# Designing a minibinder against Kosmotoga transaldolase

The target is transaldolase from Kosmotoga: MLFIDDFSEEAVKLVENPVFSGLTTNPTILKRDRPNLTMLGAVVLLEKIPGTMHFVQGSVKNTEWIQFLAGLIETGKISASKFVIKLPWEPSIAAPISKQLKKMGLKTCATAVYSLRQYYTALATGVDYVAVYFDRMKRSGIDPVKRIQEMLKIGANTNSSPKILAASIKELQSAYELITIGVDSLTLPLNLAKEFVKGDFPMNDLEIFENEFRM

The starting binder is: SLKKIRKDLKSIRKEIRRLIKKYRKNPNNGGSSKKMVRFMIFLLFVELDELERQLKAIQKSDPSLSSSVERLLAKIRRFRRKLRRFRRQIQ

All structures and binding effects described here are computational predictions, not measurements.

## Helix 2 and its charged partners

Candidate 1 carries Lys35→Tyr, Leu43→Glu and Glu47→Arg. Binder Lys35 pairs with target Glu64 and touches Phe68, Leu43 lies against target Val44 and Leu72, and Glu47 touches Val44 and pairs with target Lys48 and Lys77. The variant is predicted to bind far more weakly than the parent sequence, the best design so far. No reliable pose emerges, perhaps because three salt bridges are removed while a charge enters a hydrophobic patch.

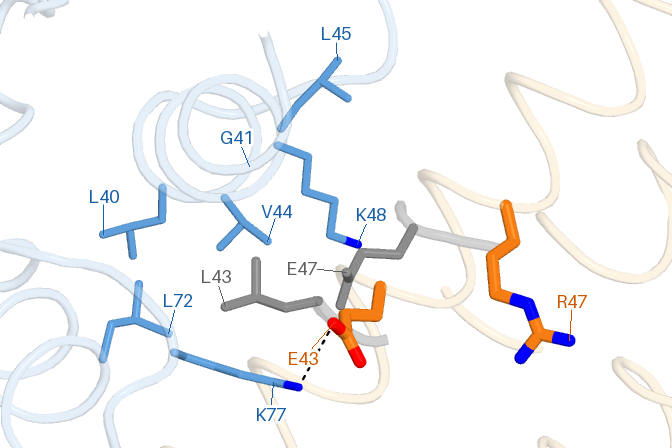
Leu43→Glu and Glu47→Arg near target Val44, Lys48, Leu72 and Lys77, with old side chains gray, new ones orange and target residues blue. Only one of the repeated predictions is pictured each time, with dashes for its possible hydrogen bonds; a bond that most other predictions lack is treated as absent in the text.

Candidate 2 combines Lys4→Leu and Arg53→Leu. Binder Lys4, on helix 1, grazes target Lys48, while Arg53 forms a salt bridge with target Glu9 near the like-charged Arg34. Predicted affinity comes out behind the parent sequence. Neither leucine holds a target contact, so the lost bridge may be the cost.

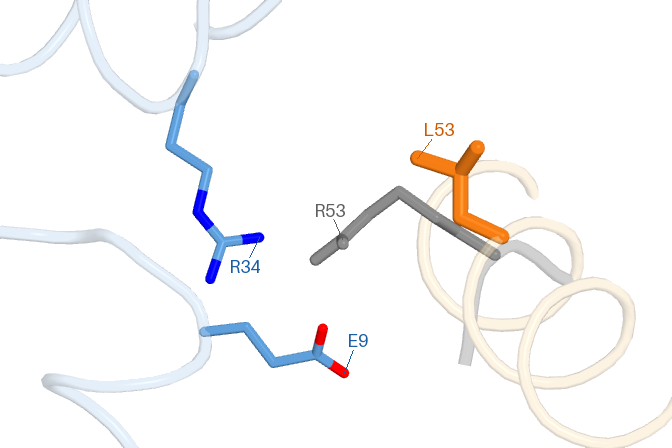
Arg53→Leu beside target Glu9 and Arg34.

Candidate 3 changes only the binder glutamate that bridges target Lys48 and Lys77: Glu47→Tyr. The prediction is a probable large impairment. The binder finds no dependable placement, suggesting that this parent sequence relies on those bridges.

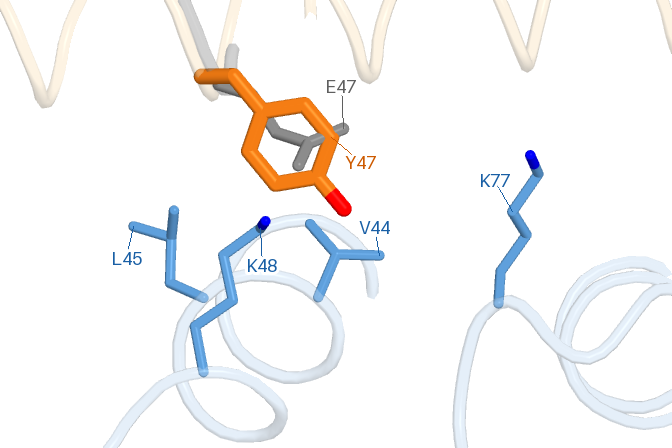
Glu47→Tyr beside target Val44, Lys48 and Lys77.

Candidate 4 pairs Ile12→Trp with Glu50→Asp. Binder Ile12 has no lasting target contact, and Glu50 pairs with target Arg34 and touches Leu45. The model flags a possible affinity loss. Asp50 keeps both contacts but sits near the like-charged target Glu9, and Trp12 gains none. Either mutation could be responsible.

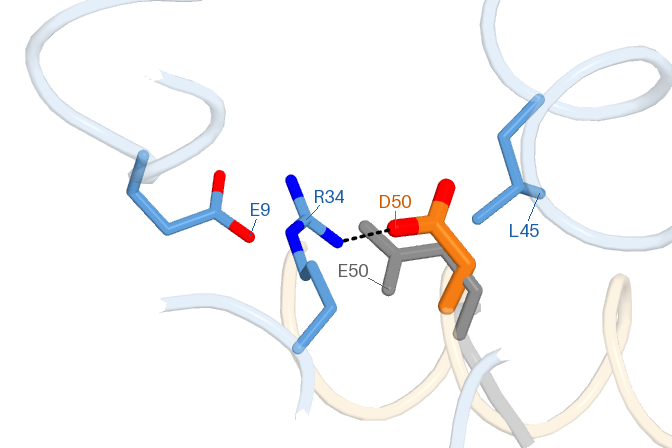
Glu50→Asp among target Glu9, Arg34 and Leu45.

## The hydrophobic face and its flanks

Candidate 5 carries Phe39→Leu, Glu47→Lys and Arg53→Asn. Binder Phe39 rests on target Leu40 and Phe68, while Glu47 and Arg53 make their salt bridges. This is a much weaker predicted binder than the parent sequence. Its pose is uncertain, plausibly in part because Lys47 brings positive charge toward two target lysines.

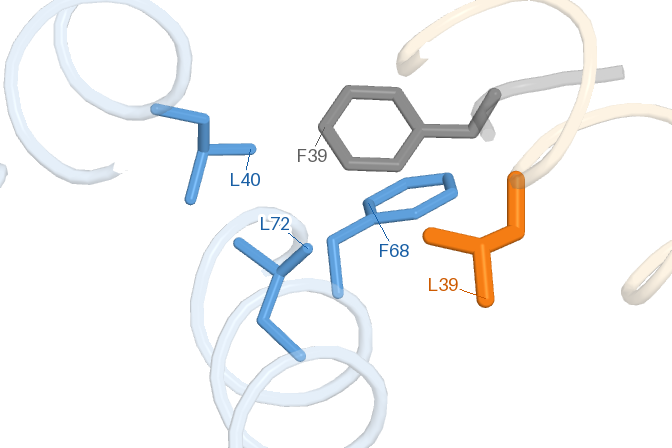
Phe39→Leu near target Leu40, Phe68 and Leu72.

Candidate 6 has Phe39→Glu and Phe42→Pro. Binder Phe39 covers target Leu40 and Phe68, and Phe42 just brushes target Thr38. Computed affinity falls behind the parent sequence. Glu39 keeps only Phe68, Pro42 holds no contact, and the binder shifts, gaining a bridge from its Asp8 to target Lys48 but losing that from Glu50 to Arg34. Proline may disturb the helix, and glutamate is a poor match for a hydrophobic surface.

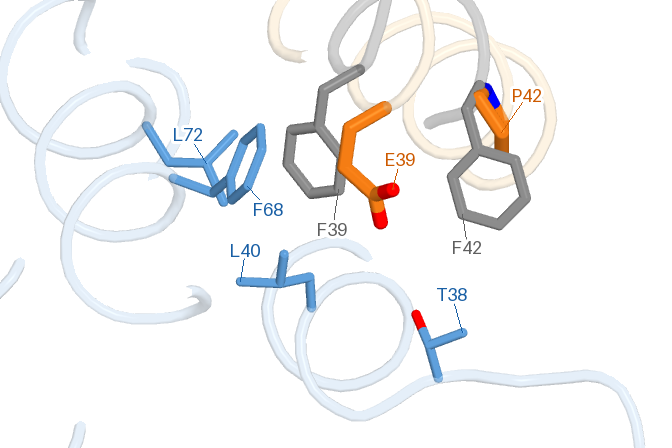
Phe39→Glu and Phe42→Pro near target Thr38, Leu40 and Phe68.

Candidate 7 combines Asp8→Asn, Glu50→Leu and Arg53→Lys. Binder Asp8 has no regular partner, while Glu50 and Arg53 pair with target Arg34 and Glu9, respectively. A severe impairment is predicted. No credible complex results, and leucine's inability to pair with Arg34 may contribute.

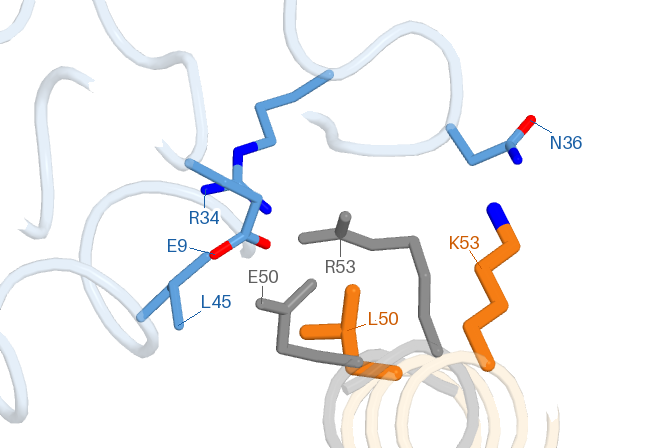
Glu50→Leu and Arg53→Lys near target Glu9, Arg34 and Leu45.

Candidate 8 carries Lys4→Glu, Leu44→Gln and Glu47→Ala. Binder Lys4 and Leu44 skim target Lys48 and Lys77, respectively, and Glu47 bridges both. The prediction flags a possible large affinity loss. The pose is unresolved, consistent again with this parent sequence needing the Glu47 bridges.

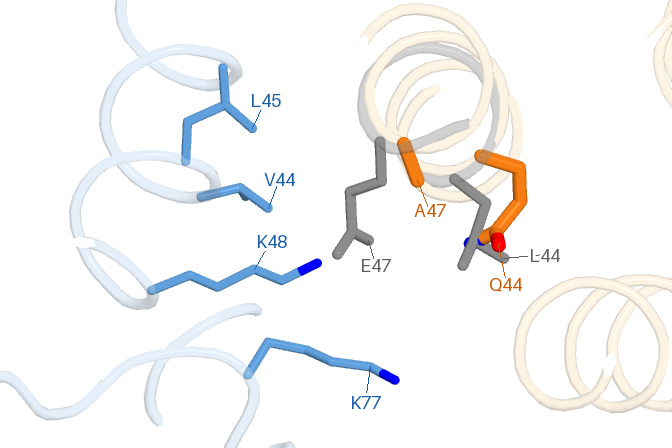
Glu47→Ala and Leu44→Gln near target Val44, Lys48 and Lys77.

Candidate 9 makes the single mutation Lys35→Phe, replacing the binder lysine that pairs with target Glu64 and touches Phe68. It is predicted to bind much more weakly than the parent sequence. No trustworthy pose remains, so in this arrangement a ring apparently cannot make up for the salt bridge.

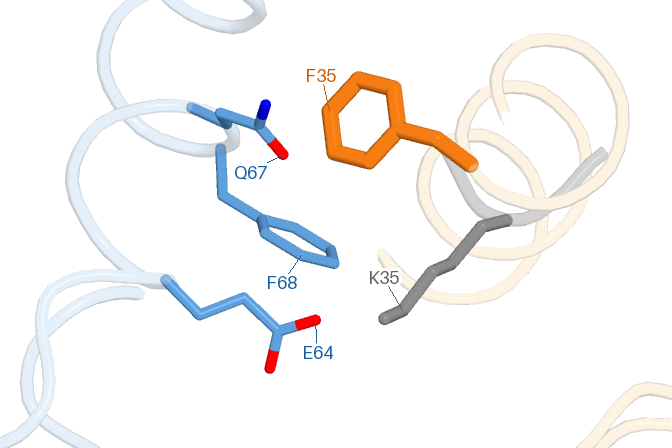
Lys35→Phe near target Glu64, Gln67 and Phe68.

## The middle of helix 2

Candidate 10 pairs Leu44→Tyr with Glu50→Asp. Binder Leu44 grazes target Lys77, and Glu50 contacts target Arg34 and Leu45. Predicted affinity comes out ahead, and this becomes the parent sequence. Tyr44 still only grazes Lys77, and Asp50 behaves as in candidate 4. Binder Met36 gains target Leu72, and Met40 now lies against Lys77 as Glu15 loses its packing there. These small changes do not clearly explain the gain.

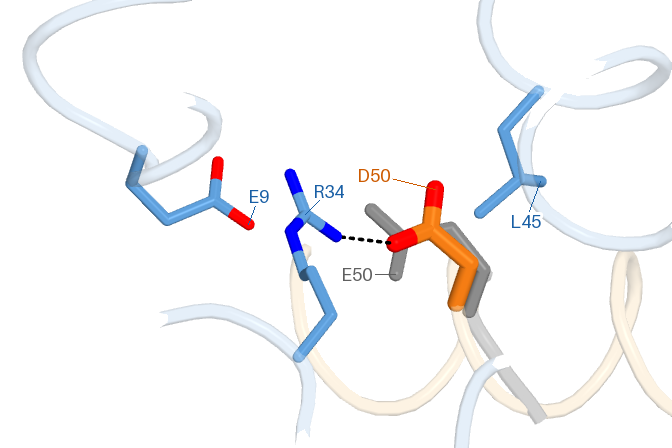
Glu50→Asp with target Glu9, Arg34 and Leu45.

Candidate 11 carries Arg38→Leu, Phe39→Val and Leu43→Val. Binder Arg38 has no steady partner, Phe39 contacts target Leu40 and Phe68, and Leu43 contacts target Val44 and Leu72. The prediction is a probable improvement, and all three mutations are carried forward.

The binder shifts. Its Val39 meets target Phe68, Gly71, Leu72 and Thr75, its Val43 meets Val44 and Lys77, and Leu38 stays out of contact. Binder Met36 and Met40 reach Thr75, while Lys35 gives up its Glu64 bridge. Smaller side chains may let the helix settle differently, though no mutation is tested alone.

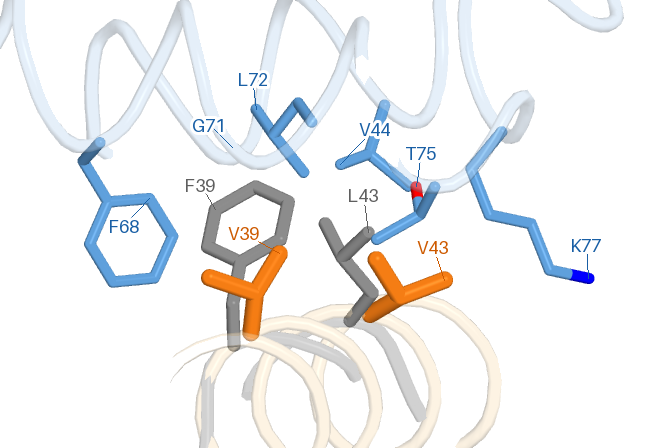
Phe39→Val and Leu43→Val near target Val44, Phe68, Leu72 and Thr75, with the old binder laid onto the new pose.

Candidate 12 is Phe42→Ile. In the shifted pose, binder Phe42 lies across target Leu40, Gly41 and Phe68. The model flags a possible steep loss of affinity. It cannot place the binder with confidence, perhaps because a short, branched side chain cannot cover the surface that glycine leaves open to a flat ring.

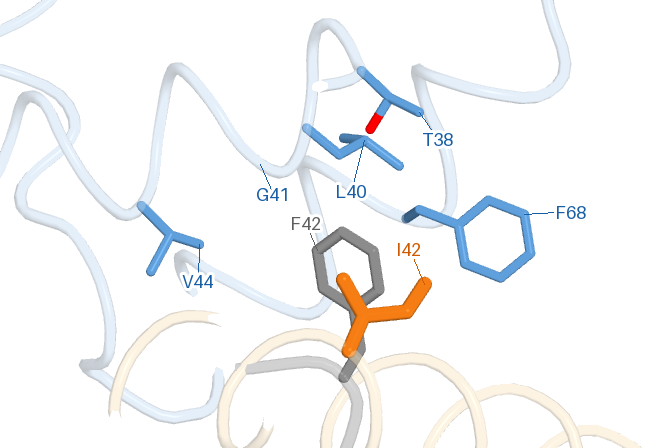
Phe42→Ile near target Leu40, Gly41 and Phe68.

Candidate 13 revisits Glu47→Tyr. Binder Glu47 now contacts only target Lys48, through packing and a salt bridge. The variant is a stronger predicted binder and becomes the parent sequence. Tyr47 lies against both Val44 and Lys48 of the target. Unlike in candidate 3, only one bridge is surrendered, and the shifted helix seems to let the ring repay it with packing.

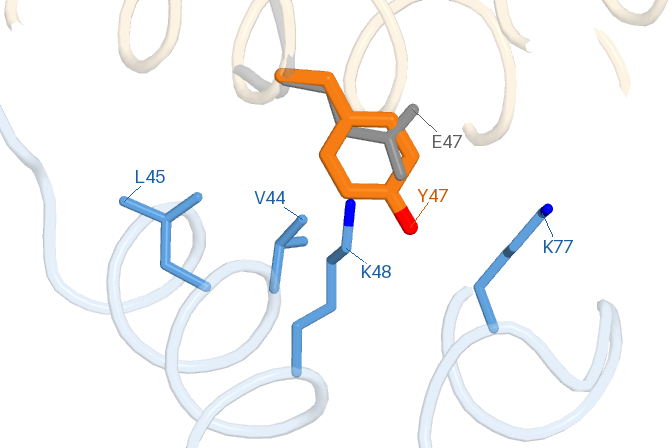
Glu47→Tyr with target Val44, Lys48 and Lys77.

## The two ends of the contact surface

Candidate 14 combines Val39→Phe, Phe42→Tyr and Arg53→Met. Binder Val39 touches target Phe68, Gly71, Leu72 and Thr75, Phe42 covers Leu40, Gly41 and Phe68, and Arg53 pairs with Glu9. Computed affinity trails the parent sequence.

Tyr42 hydrogen-bonds to target Thr38 but leaves Leu40 and Phe68, and Met53 touches Glu9 without a bridge. Phe39 returns to Leu40, binder Lys35 regains Glu64, and Met36 and Met40 lose Thr75. The bulkier residue 39 may be pushing the helix back toward its starting contacts.

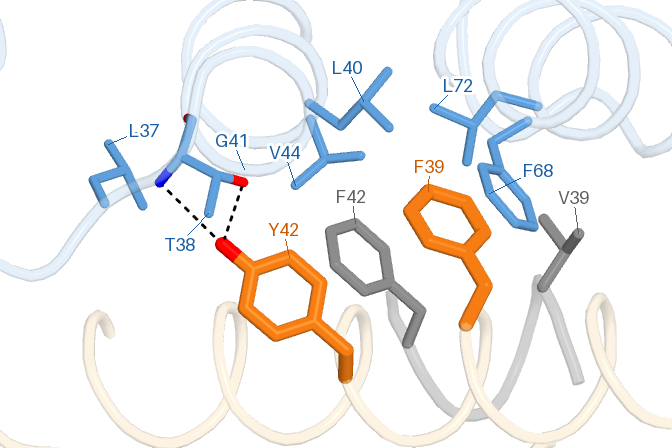
Phe42→Tyr and Val39→Phe near target Thr38, Leu40, Gly41 and Phe68.

Candidate 15 carries Glu15→Trp, Met36→Tyr and Tyr47→Gln. Binder Glu15 pairs with target Lys77, Met36 rests on Glu74 and Thr75, and Tyr47 on Val44 and Lys48. The prediction is a probable major impairment. With no reliable pose, the lost bridge, crowding at position 36 and the missing ring at 47 are all plausible causes.

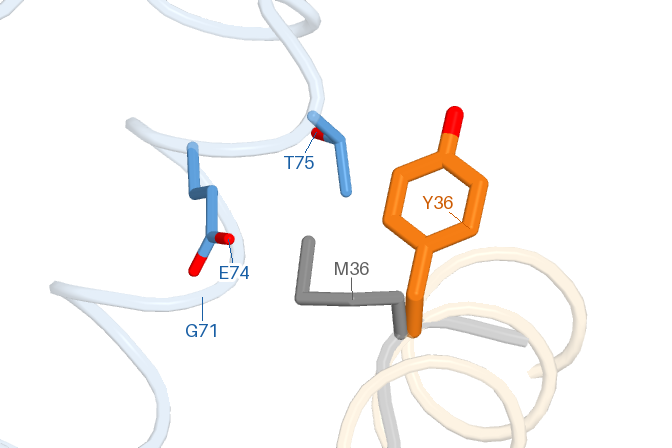
Met36→Tyr near target Gly71, Glu74 and Thr75, with the variant laid onto the earlier design's pose.

Candidate 16 has Lys35→Phe, Met36→Leu and Ala57→Met. Binder Lys35 now touches only target Gln67, Met36 contacts Glu74 and Thr75, and Ala57 has no steady partner. The model flags a possible affinity gain, and the mutations are kept.

Phe35 adds target Phe68, Leu36 adds Gly71, and Met57 reaches Glu9, while binder Arg53 gains packing against Arg34. Any of these may help. In contrast to candidate 9, Phe35 displaces no salt bridge, which probably explains why it is now tolerated.

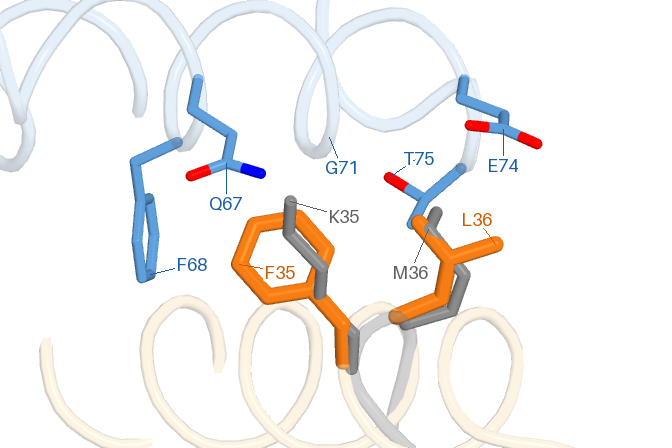
Met36→Leu and Lys35→Phe near target Gln67, Phe68, Gly71, Glu74 and Thr75.

## The whole interface

Candidate 16 is the best design overall, with a confidently modelled interface and far better predicted binding than the start.

Its sequence is: SLKKIRKDLKSIRKEIRRLIKKYRKNPNNGGSSKFLVLVMIFVYFVYLDDLERQLKMIQKSDPSLSSSVERLLAKIRRFRRKLRRFRRQIQ

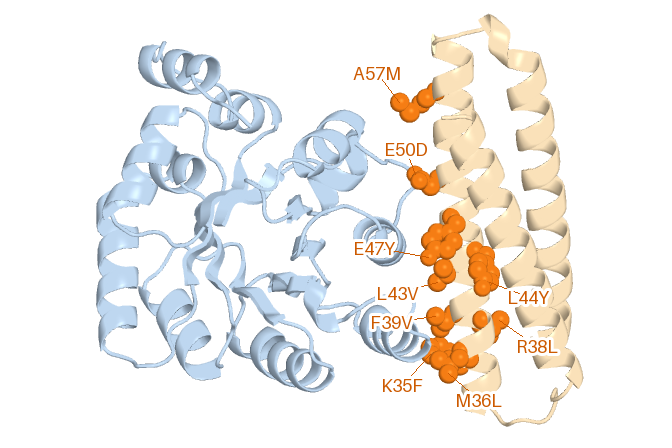
The final complex, with the target pale blue, the binder pale orange and side chains that differ from the start shown as orange spheres.

The predictions favor a hydrophobic face on binder helix 2, with small side chains at its center. Val39 and Val43 fit against the target surface running from Val44 to Phe68, Leu72 and Lys77, and Val46 covers target Gly41, Val44 and Leu45. Flexible or branched nonpolar residues, binder Leu36 and Met40, meet target Thr75. Rings suit the surrounding positions: binder Phe42 over target Leu40 and Gly41, Tyr47 against Lys48, and Phe35 against Gln67 and Phe68.

At the edges, the favored design keeps complementary charges, pairing binder Glu15 with target Lys77, Asp50 with Arg34, and Arg53 with Glu9, which Met57 also touches.

The predictions argue against isoleucine at binder position 42 and, less directly, against proline there, acids at 39 or 43, positive charge at 47, and removing the edge salt bridges. Rings at 35 and 47 are favored only in the shifted pose. In the starting arrangement, where those positions supply more salt bridges, each ring alone causes a large predicted loss.